The target is bacterial mycoredoxin: MIKMYTTSWCPDCVAAKTALKKKGLEFEEIDIEQTEGAAEYVMSVNGGRRSVPTLVYQGDAVSLSNFSRAKLDAYLEKHGLQGA

The starting binder is a nanobody, numbered sequentially along its chain: EVQLQASGGGLVQAGGSLRLSCAASGSLSHGYEMAWYRQSPGKERELVAKSSMYGIDYADSVKGRFTISNDAAKNTVDLQMNSLKPEDTAVYYCNAKYLALRGGGYDIEEVWGQGTQVTVSS

Predicted complex (target, then binder):
Amino acid sequence: MIKMYTTSWCPDCVAAKTALKKKGLEFEEIDIEQTEGAAEYVMSVNGGRRSVPTLVYQGDAVSLSNFSRAKLDAYLEKHGLQGA
Amino acid sequence: EVQLQASGGGLVQAGGSLRLSCAASGSLSHGYEMAWYRQSPGKERELVAKSSMYGIDYADSVKGRFTISNDAAKNTVDLQMNSLKPEDTAVYYCNAKYLALRGGGYDIEEVWGQGTQVTVSS
Repeated sequence: MIKMYTTSWCPDCVAAKTALKKKGLEFEEIDIEQTEGAAEYVMSVNGGRRSVPTLVYQGDAVSLSNFSRAKLDAYLEKHGLQGA
Repeated sequence: EVQLQASGGGLVQAGGSLRLSCAASGSLSHGYEMAWYRQSPGKERELVAKSSMYGIDYADSVKGRFTISNDAAKNTVDLQMNSLKPEDTAVYYCNAKYLALRGGGYDIEEVWGQGTQVTVSS
């Protein structure tokens, strides 16, 4: 299950969620402003930066901030998650 | 770096109205959320209202009486407070969360304005 760390007001987060839904991929959304410890985790995997959206799959955390389809597609291909 | 200047507080009779204004300096161009919080003596600071391009949210205690509005051209967020009650007495704080460009991506930053006192007499 892909985890996506987000905020409700971030345009890159909306774009990333929309793109995953169009590919038919399931994900767990974690709002870092509503889940205790989530912002700290995001900072811990992004060199101290509170960067969203951050995706985690099988322990591999990456920020897709300044979102593009190419960034998402590269991450999904790395993990074999493209809609087969 | 964004800085916030809050204004508009004062003393008002119960049932009256006040308008708070919060002016932001700096860039909010990629995405942001502005909010008003308040804190009464002996209580924790609580959310009153927040606004972003994706929606507006109000605390239950102020719904129907307070209206938050955003003027992107002036870089301001205002809180219109109607039908004021003594329990609305508090120091009101403007807050902004915004996306700041860093190293090819955006980081979340948060800033607070100075408080402005609102006192509602019975």

All structures and mutational effects here come from computation, and none has been measured.

Problem: What does Gly103Ser do in the binder's CDR3 loop?

Solution: Predicted binding is about the same. Gly103 only grazes target Arg49. Ser103 hydrogen-bonds to it through its backbone, but binder Arg102 loses its equivalent bond, so the changes may cancel. The starting design remains the parent, the best design so far.

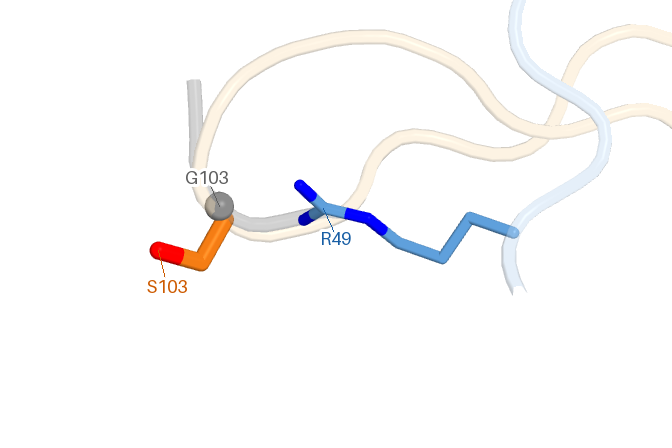
Gly103Ser beside target Arg49, with old side chains gray, new ones orange and target residues blue. These views use one predicted model apiece and draw its polar contacts as dashes; the discussion ignores those that don't recur across predictions.

Problem: How does the binder respond to Lys97Val/Asp107Glu in CDR3?

Solution: The pair is predicted to be very harmful. In the parent, Lys97 rests on target Trp9 and forms a salt bridge with target Glu33, while Asp107 pairs with target Arg49. Valine cannot make a salt bridge, and glutamate reaches farther than aspartate. The mutant cannot be placed reliably, however, and neither mutation can be singled out.

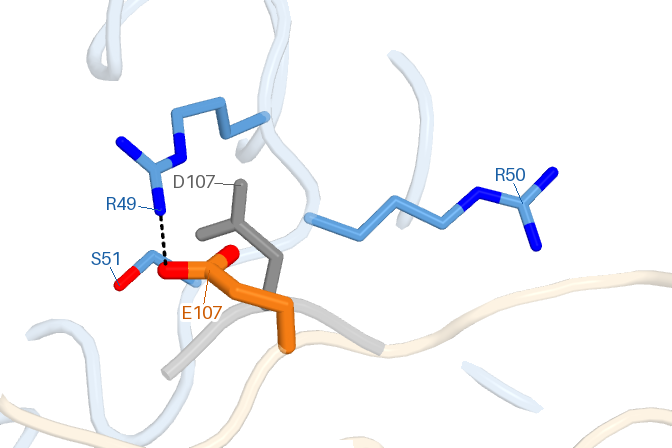
Asp107Glu with target Arg49, Arg50 and Ser51.

Problem: What follows from Met53Trp/Tyr106His, in CDR2 and CDR3?

Solution: Predicted binding is much weaker. The parent's Met53 brushes target Pro11, while Tyr106 lies against target Asn66 and bonds through its backbone to target Ser51 and Ser65. The mutant has no dependable pose. A bulky tryptophan may be hard to fit, but this pair does not separate the effects.

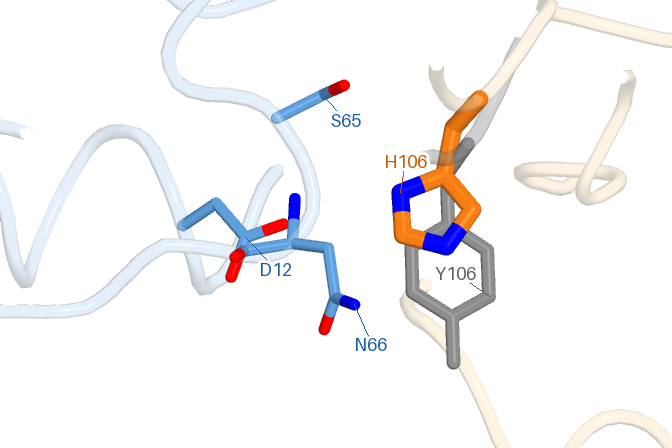
Tyr106His with target Asp12, Ser65 and Asn66.

Problem: What is the effect of Tyr32Asp/Ile108Leu, in CDR1 and CDR3?

Solution: This mutant is predicted to bind far more weakly. Tyr32 has little contact with target Trp9, but Ile108 nestles against target Trp9, Arg50 and Val52 and pairs backbones with Arg50. The new charge or the altered branching could be responsible, and there is no trustworthy pose to inspect.

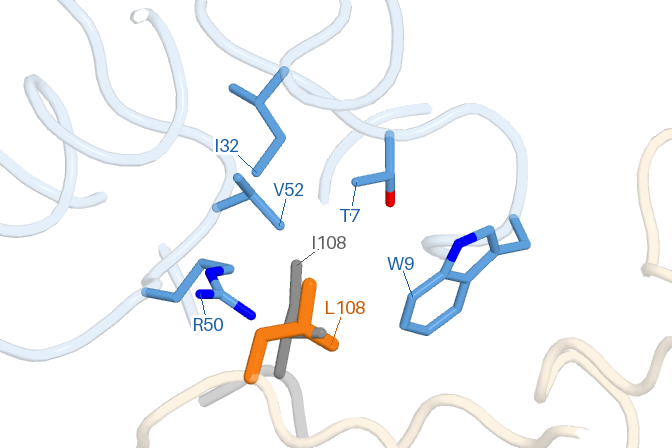
Ile108Leu laid onto the parent's pose, near target Trp9, Arg50 and Val52.

Problem: How does Gly104Asp fare in CDR3?

Solution: It is predicted to be helpful, and the mutant becomes the parent. Gly104 skims target Ser65, Asn66 and Lys71, whereas Asp104 makes a backbone hydrogen bond to Asn66. Replacing the flexible glycine may steady the loop in a shape that suits this patch.

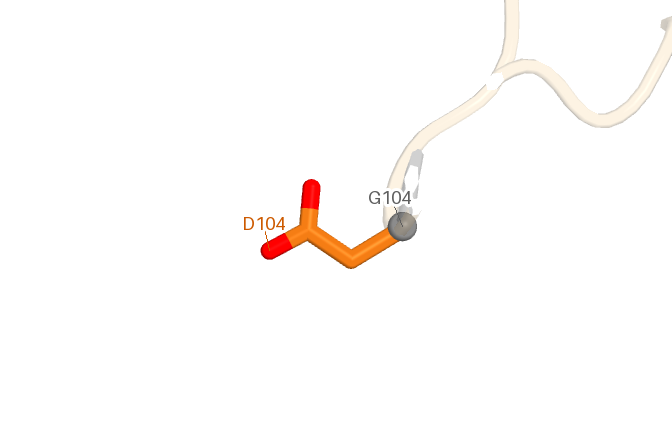
Gly104Asp, with no target residue near enough to be drawn.

Problem: What does Tyr32Phe/Leu99Met do in CDR1 and CDR3?

Solution: Predicted binding hardly moves, and the parent stays. Phe32 is as marginal to target Trp9 as tyrosine, and Met99 covers target Trp9 and Cys10 as leucine does. Binder His30 gains packing against target Asp12, and Asp104 a backbone bond to target Lys71, without evident benefit.

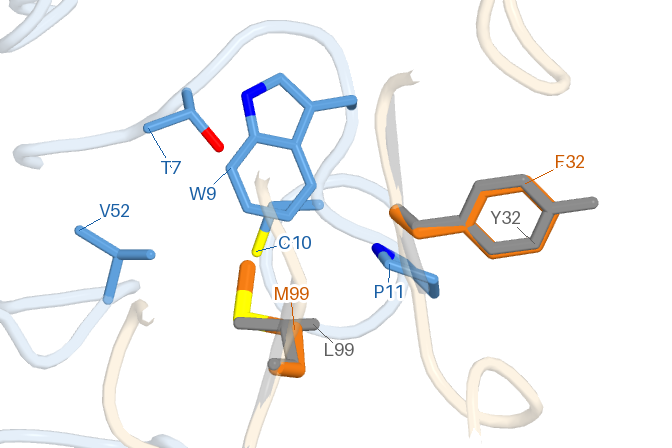
Tyr32Phe/Leu99Met around target Trp9, Cys10 and Pro11.

Problem: What happens with Asp107Tyr in CDR3?

Solution: Predicted binding is stronger, so the mutation is carried forward. In this parent, Asp107 touches target Arg49 and hydrogen-bonds to the backbone of target Arg50. Tyr107 gives up that bond but lies against target Arg49 and Ser51, while binder Asp104 gains a backbone bond to target Lys71. A broad ring may suit the arginine's flat surface better than a short acid does.

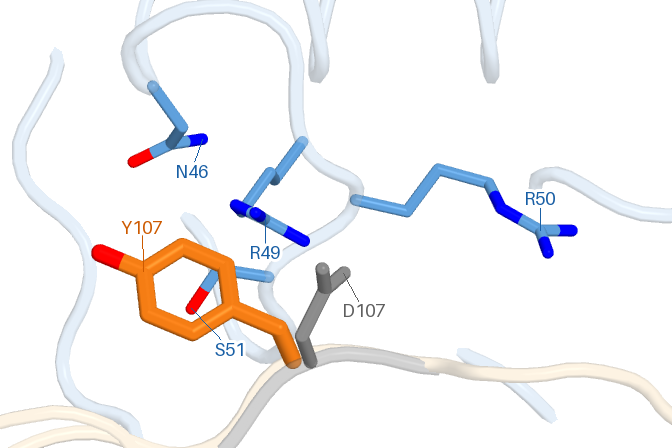
Asp107Tyr with target Asn46, Arg49, Arg50 and Ser51.

Problem: How does the CDR3 pair Tyr98Ile/Ile108Val compare with the parent?

Solution: It is predicted to be very harmful. Position 98 stays at the fringe of target Trp9. Val108 keeps its contacts with target Trp9 and Arg50 but no longer reaches target Val52. Binder Asp104 also loses its bond to target Lys71, although Lys97 gains packing against target Glu33. The shorter side chain at 108 is a plausible cause, but it is not tested alone.

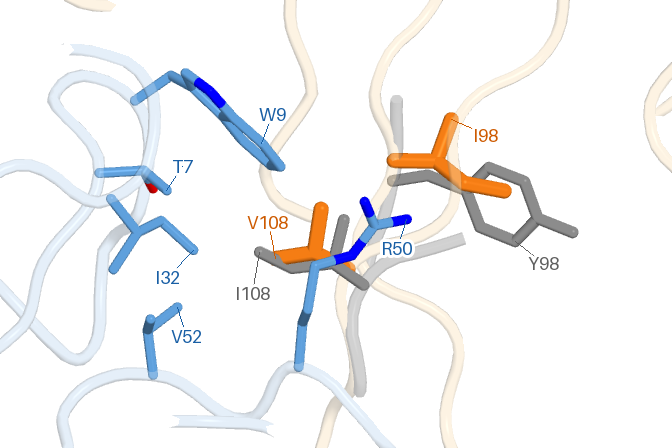
Tyr98Ile/Ile108Val near target Trp9, Arg50 and Val52.

Problem: What comes of Leu99Met/Asp104Met in CDR3?

Solution: The pair is predicted to be harmless, but is not adopted. Met99 preserves the packing against target Trp9 and Cys10. Met104 keeps the backbone bond to target Asn66 and loses the one to target Lys71. This suggests that position 104 does not need a negative charge.

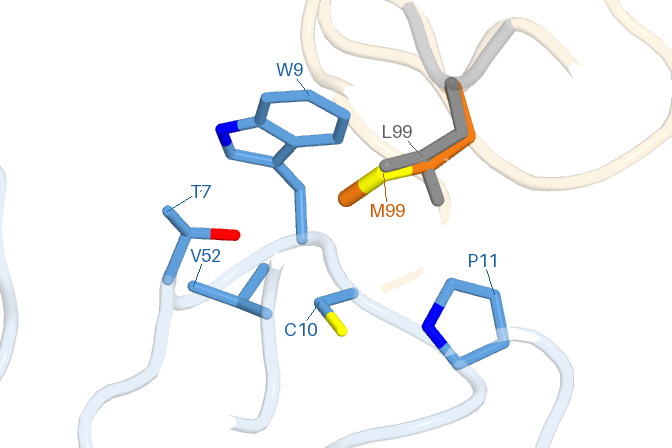
Leu99Met with target Trp9, Cys10 and Val52.

Problem: What does Tyr106Asp do in CDR3?

Solution: Predicted binding falls sharply. Tyr106 supplies packing against target Asn66 and backbone bonds to target Ser51 and Ser65, and with aspartate no convincing complex emerges. Losing the ring may remove support, and an acid may be repelled by nearby target Asp12.

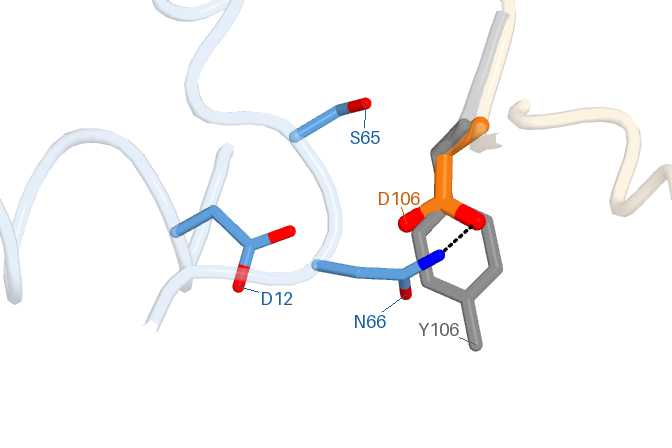
Tyr106Asp with target Asp12, Ser65 and Asn66.

Problem: How does Glu33His in the binder's CDR1 turn out?

Solution: It is predicted to be very harmful. Binder Glu33 leans on target Trp9, close to the like charge of the target's own Glu33. Histidine keeps the Trp9 contact and removes that apparent repulsion, and binder Asp104 even gains a salt bridge to target Lys71. The contacts do not explain the loss.

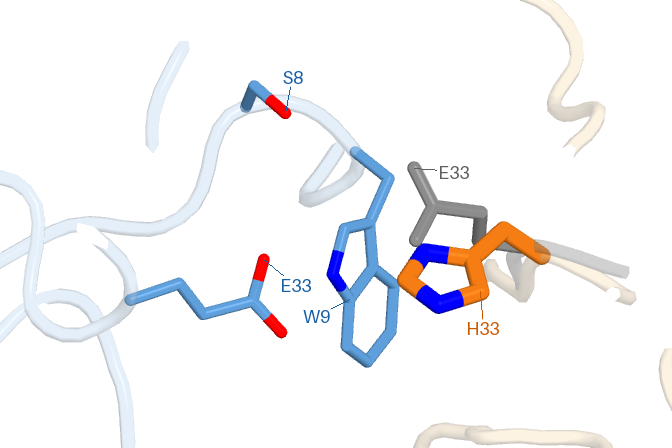
Binder Glu33His with target Ser8, Trp9 and Glu33.

Problem: What is the effect of Leu101Phe in CDR3?

Solution: Predicted binding is essentially unchanged, and the parent is retained. Either side chain only brushes target Asn66, so the ring seems to find little to cover. Binder Asp104 loses its backbone bonds to target Asn66 and Lys71, which suggests that these are not decisive.

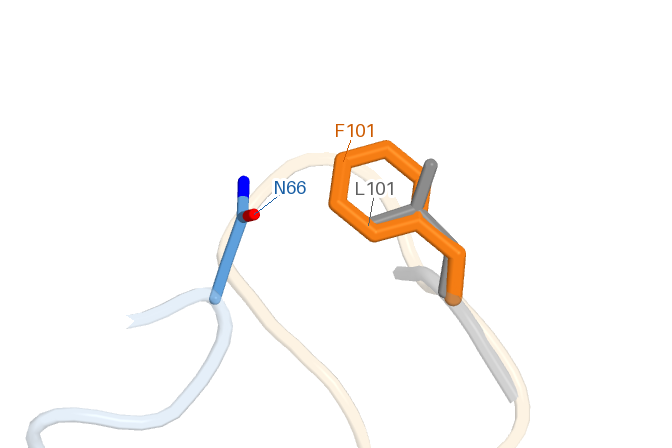
Leu101Phe beside target Asn66.

Problem: How does the binder take Leu99Tyr in CDR3?

Solution: Much weaker binding is predicted. Leu99 sits against target Trp9 and Cys10. Tyrosine extends to target Pro11 and Val52 as well, but binder Ile108 loses its contact with Val52. Since methionine is tolerated here, the rigid ring probably crowds a space that suits aliphatic chains.

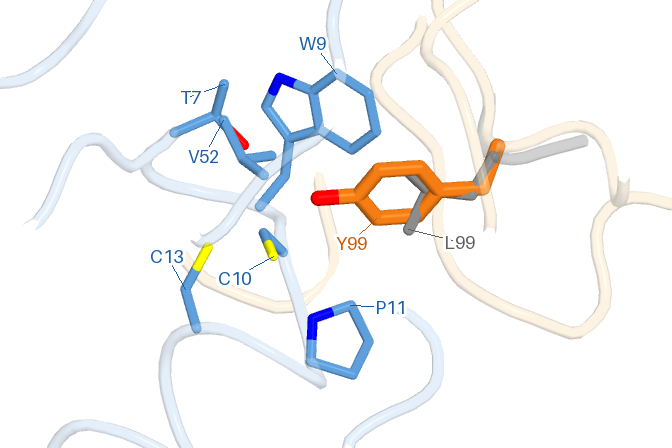
Leu99Tyr among target Trp9, Cys10, Pro11 and Val52.

Problem: What follows from Ser52Gly in CDR2?

Solution: The mutation is predicted to be very harmful. Ser52 lightly touches target Trp9, whereas glycine makes no lasting contact, and binder Met53 now settles against target Pro11. Such small changes hardly account for the loss, though glycine may loosen the loop.

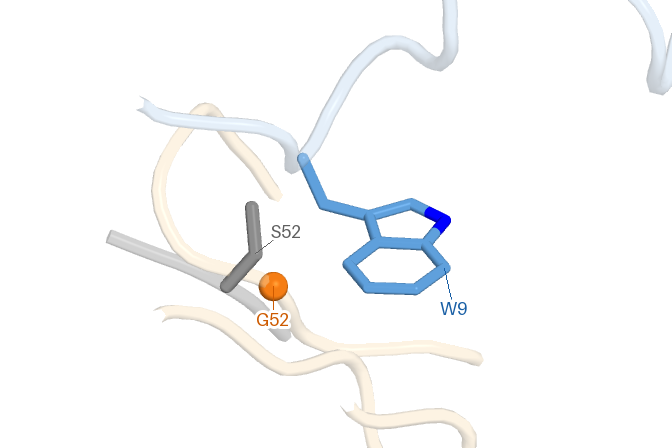
Ser52Gly beside target Trp9.

Problem: What does Asp57Thr/Tyr106His do in CDR2 and CDR3?

Solution: The pair is predicted to be helpful, and this mutant becomes the parent. Position 57 has no stable target contact before or after. His106 keeps tyrosine's contacts and adds hydrogen bonds to target Asp12 and the backbone of target Asn66, while binder His30 loses its bond to Asp12. Histidine's polar ring plausibly suits this site, although Thr57 may contribute. In hindsight, suspicion for the Met53Trp/Tyr106His result falls on the tryptophan, though that parent is different.

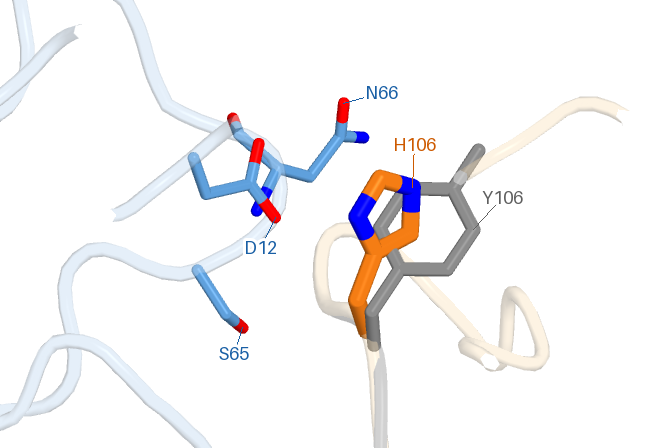
Tyr106His among target Asp12, Ser65 and Asn66.

Problem: How does Gly105Ile fare in CDR3?

Solution: It is predicted to be neutral and is not kept. Glycine grazes target Ser65 and Asn66, and isoleucine adds only glancing contacts with target Ser51, Ser63 and Lys71. Binder Leu101 gains packing against Asn66, and Asp104 bonds to that residue through its side chain instead of its backbone. The added bulk apparently finds no pocket.

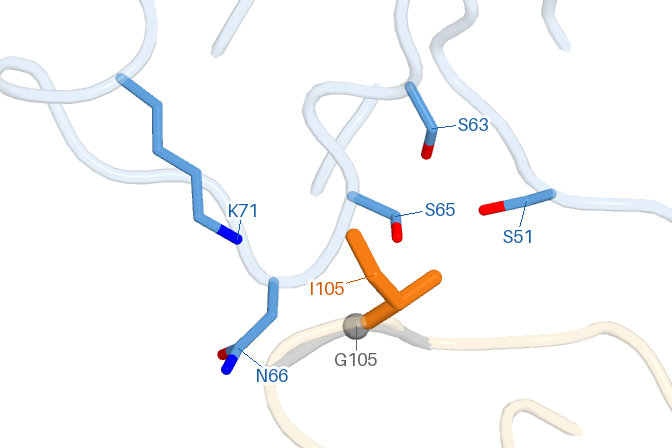
Gly105Ile with target Ser51, Ser63, Ser65, Asn66 and Lys71.

Problem: What happens with Lys97Arg in CDR3?

Solution: Predicted binding is far weaker. Arginine still rests on target Trp9 but loses lysine's salt bridge to target Glu33. Positive charge alone seems insufficient, perhaps because the larger head group cannot take up the same position.

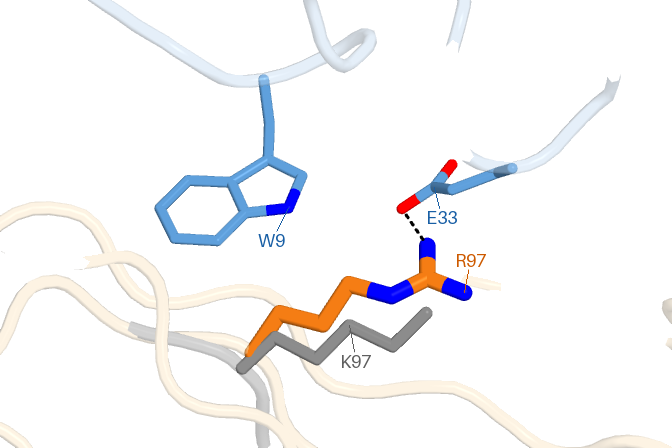
Lys97Arg with target Trp9 and Glu33.

The best design carries Asp57Thr/Gly104Asp/Tyr106His/Asp107Tyr. Its interface is modelled with confidence, and its predicted binding is much stronger than that of the starting nanobody.

Its sequence is: EVQLQASGGGLVQAGGSLRLSCAASGSLSHGYEMAWYRQSPGKERELVAKSSMYGITYADSVKGRFTISNDAAKNTVDLQMNSLKPEDTAVYYCNAKYLALRGDGHYIEEVWGQGTQVTVSS

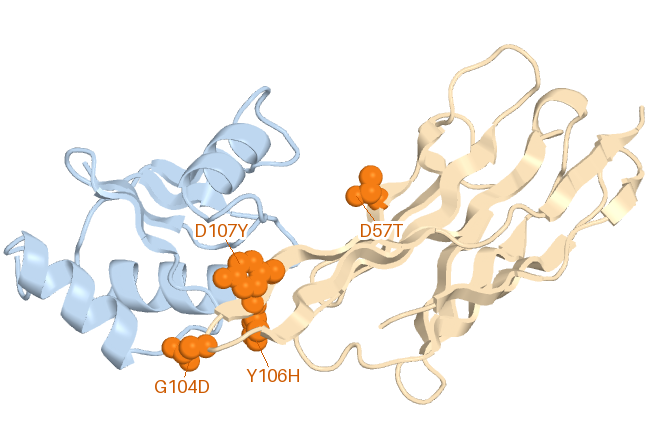
The whole final complex, with the target pale blue, the binder pale orange and side chains that differ from the start as orange spheres.

The predictions favor a binder that surrounds target Trp9, here with binder Glu33, Ser52, Tyr54, Lys97, Leu99 and Ile108. Tyr54 also covers target Pro11 and Val14. The fit appears exacting: lysine at 97 pairs with target Glu33, leucine or methionine suits 99, and isoleucine at 108 reaches target Val52 while pairing backbones with target Arg50.

The predicted gains involve the CDR3 stretch facing the target's loops. The models favor an aromatic residue at 107 against target Arg49 and Ser51, and a ring at 106, preferably a histidine able to bond to target Asp12. At 104, aspartate is preferred to glycine, though its charge seems dispensable. Binder Arg102 and Glu109 also meet target Arg49 in the final model, by packing and a salt bridge respectively.

The larger side chains tried at 101, 103 and 105 bring no predicted gain. The predictions argue against arginine at 97, tyrosine at 99, aspartate at 106, glycine at 52 and histidine at 33, and, on the weaker evidence of paired mutations, against tryptophan at 53 or reshaping Ile108.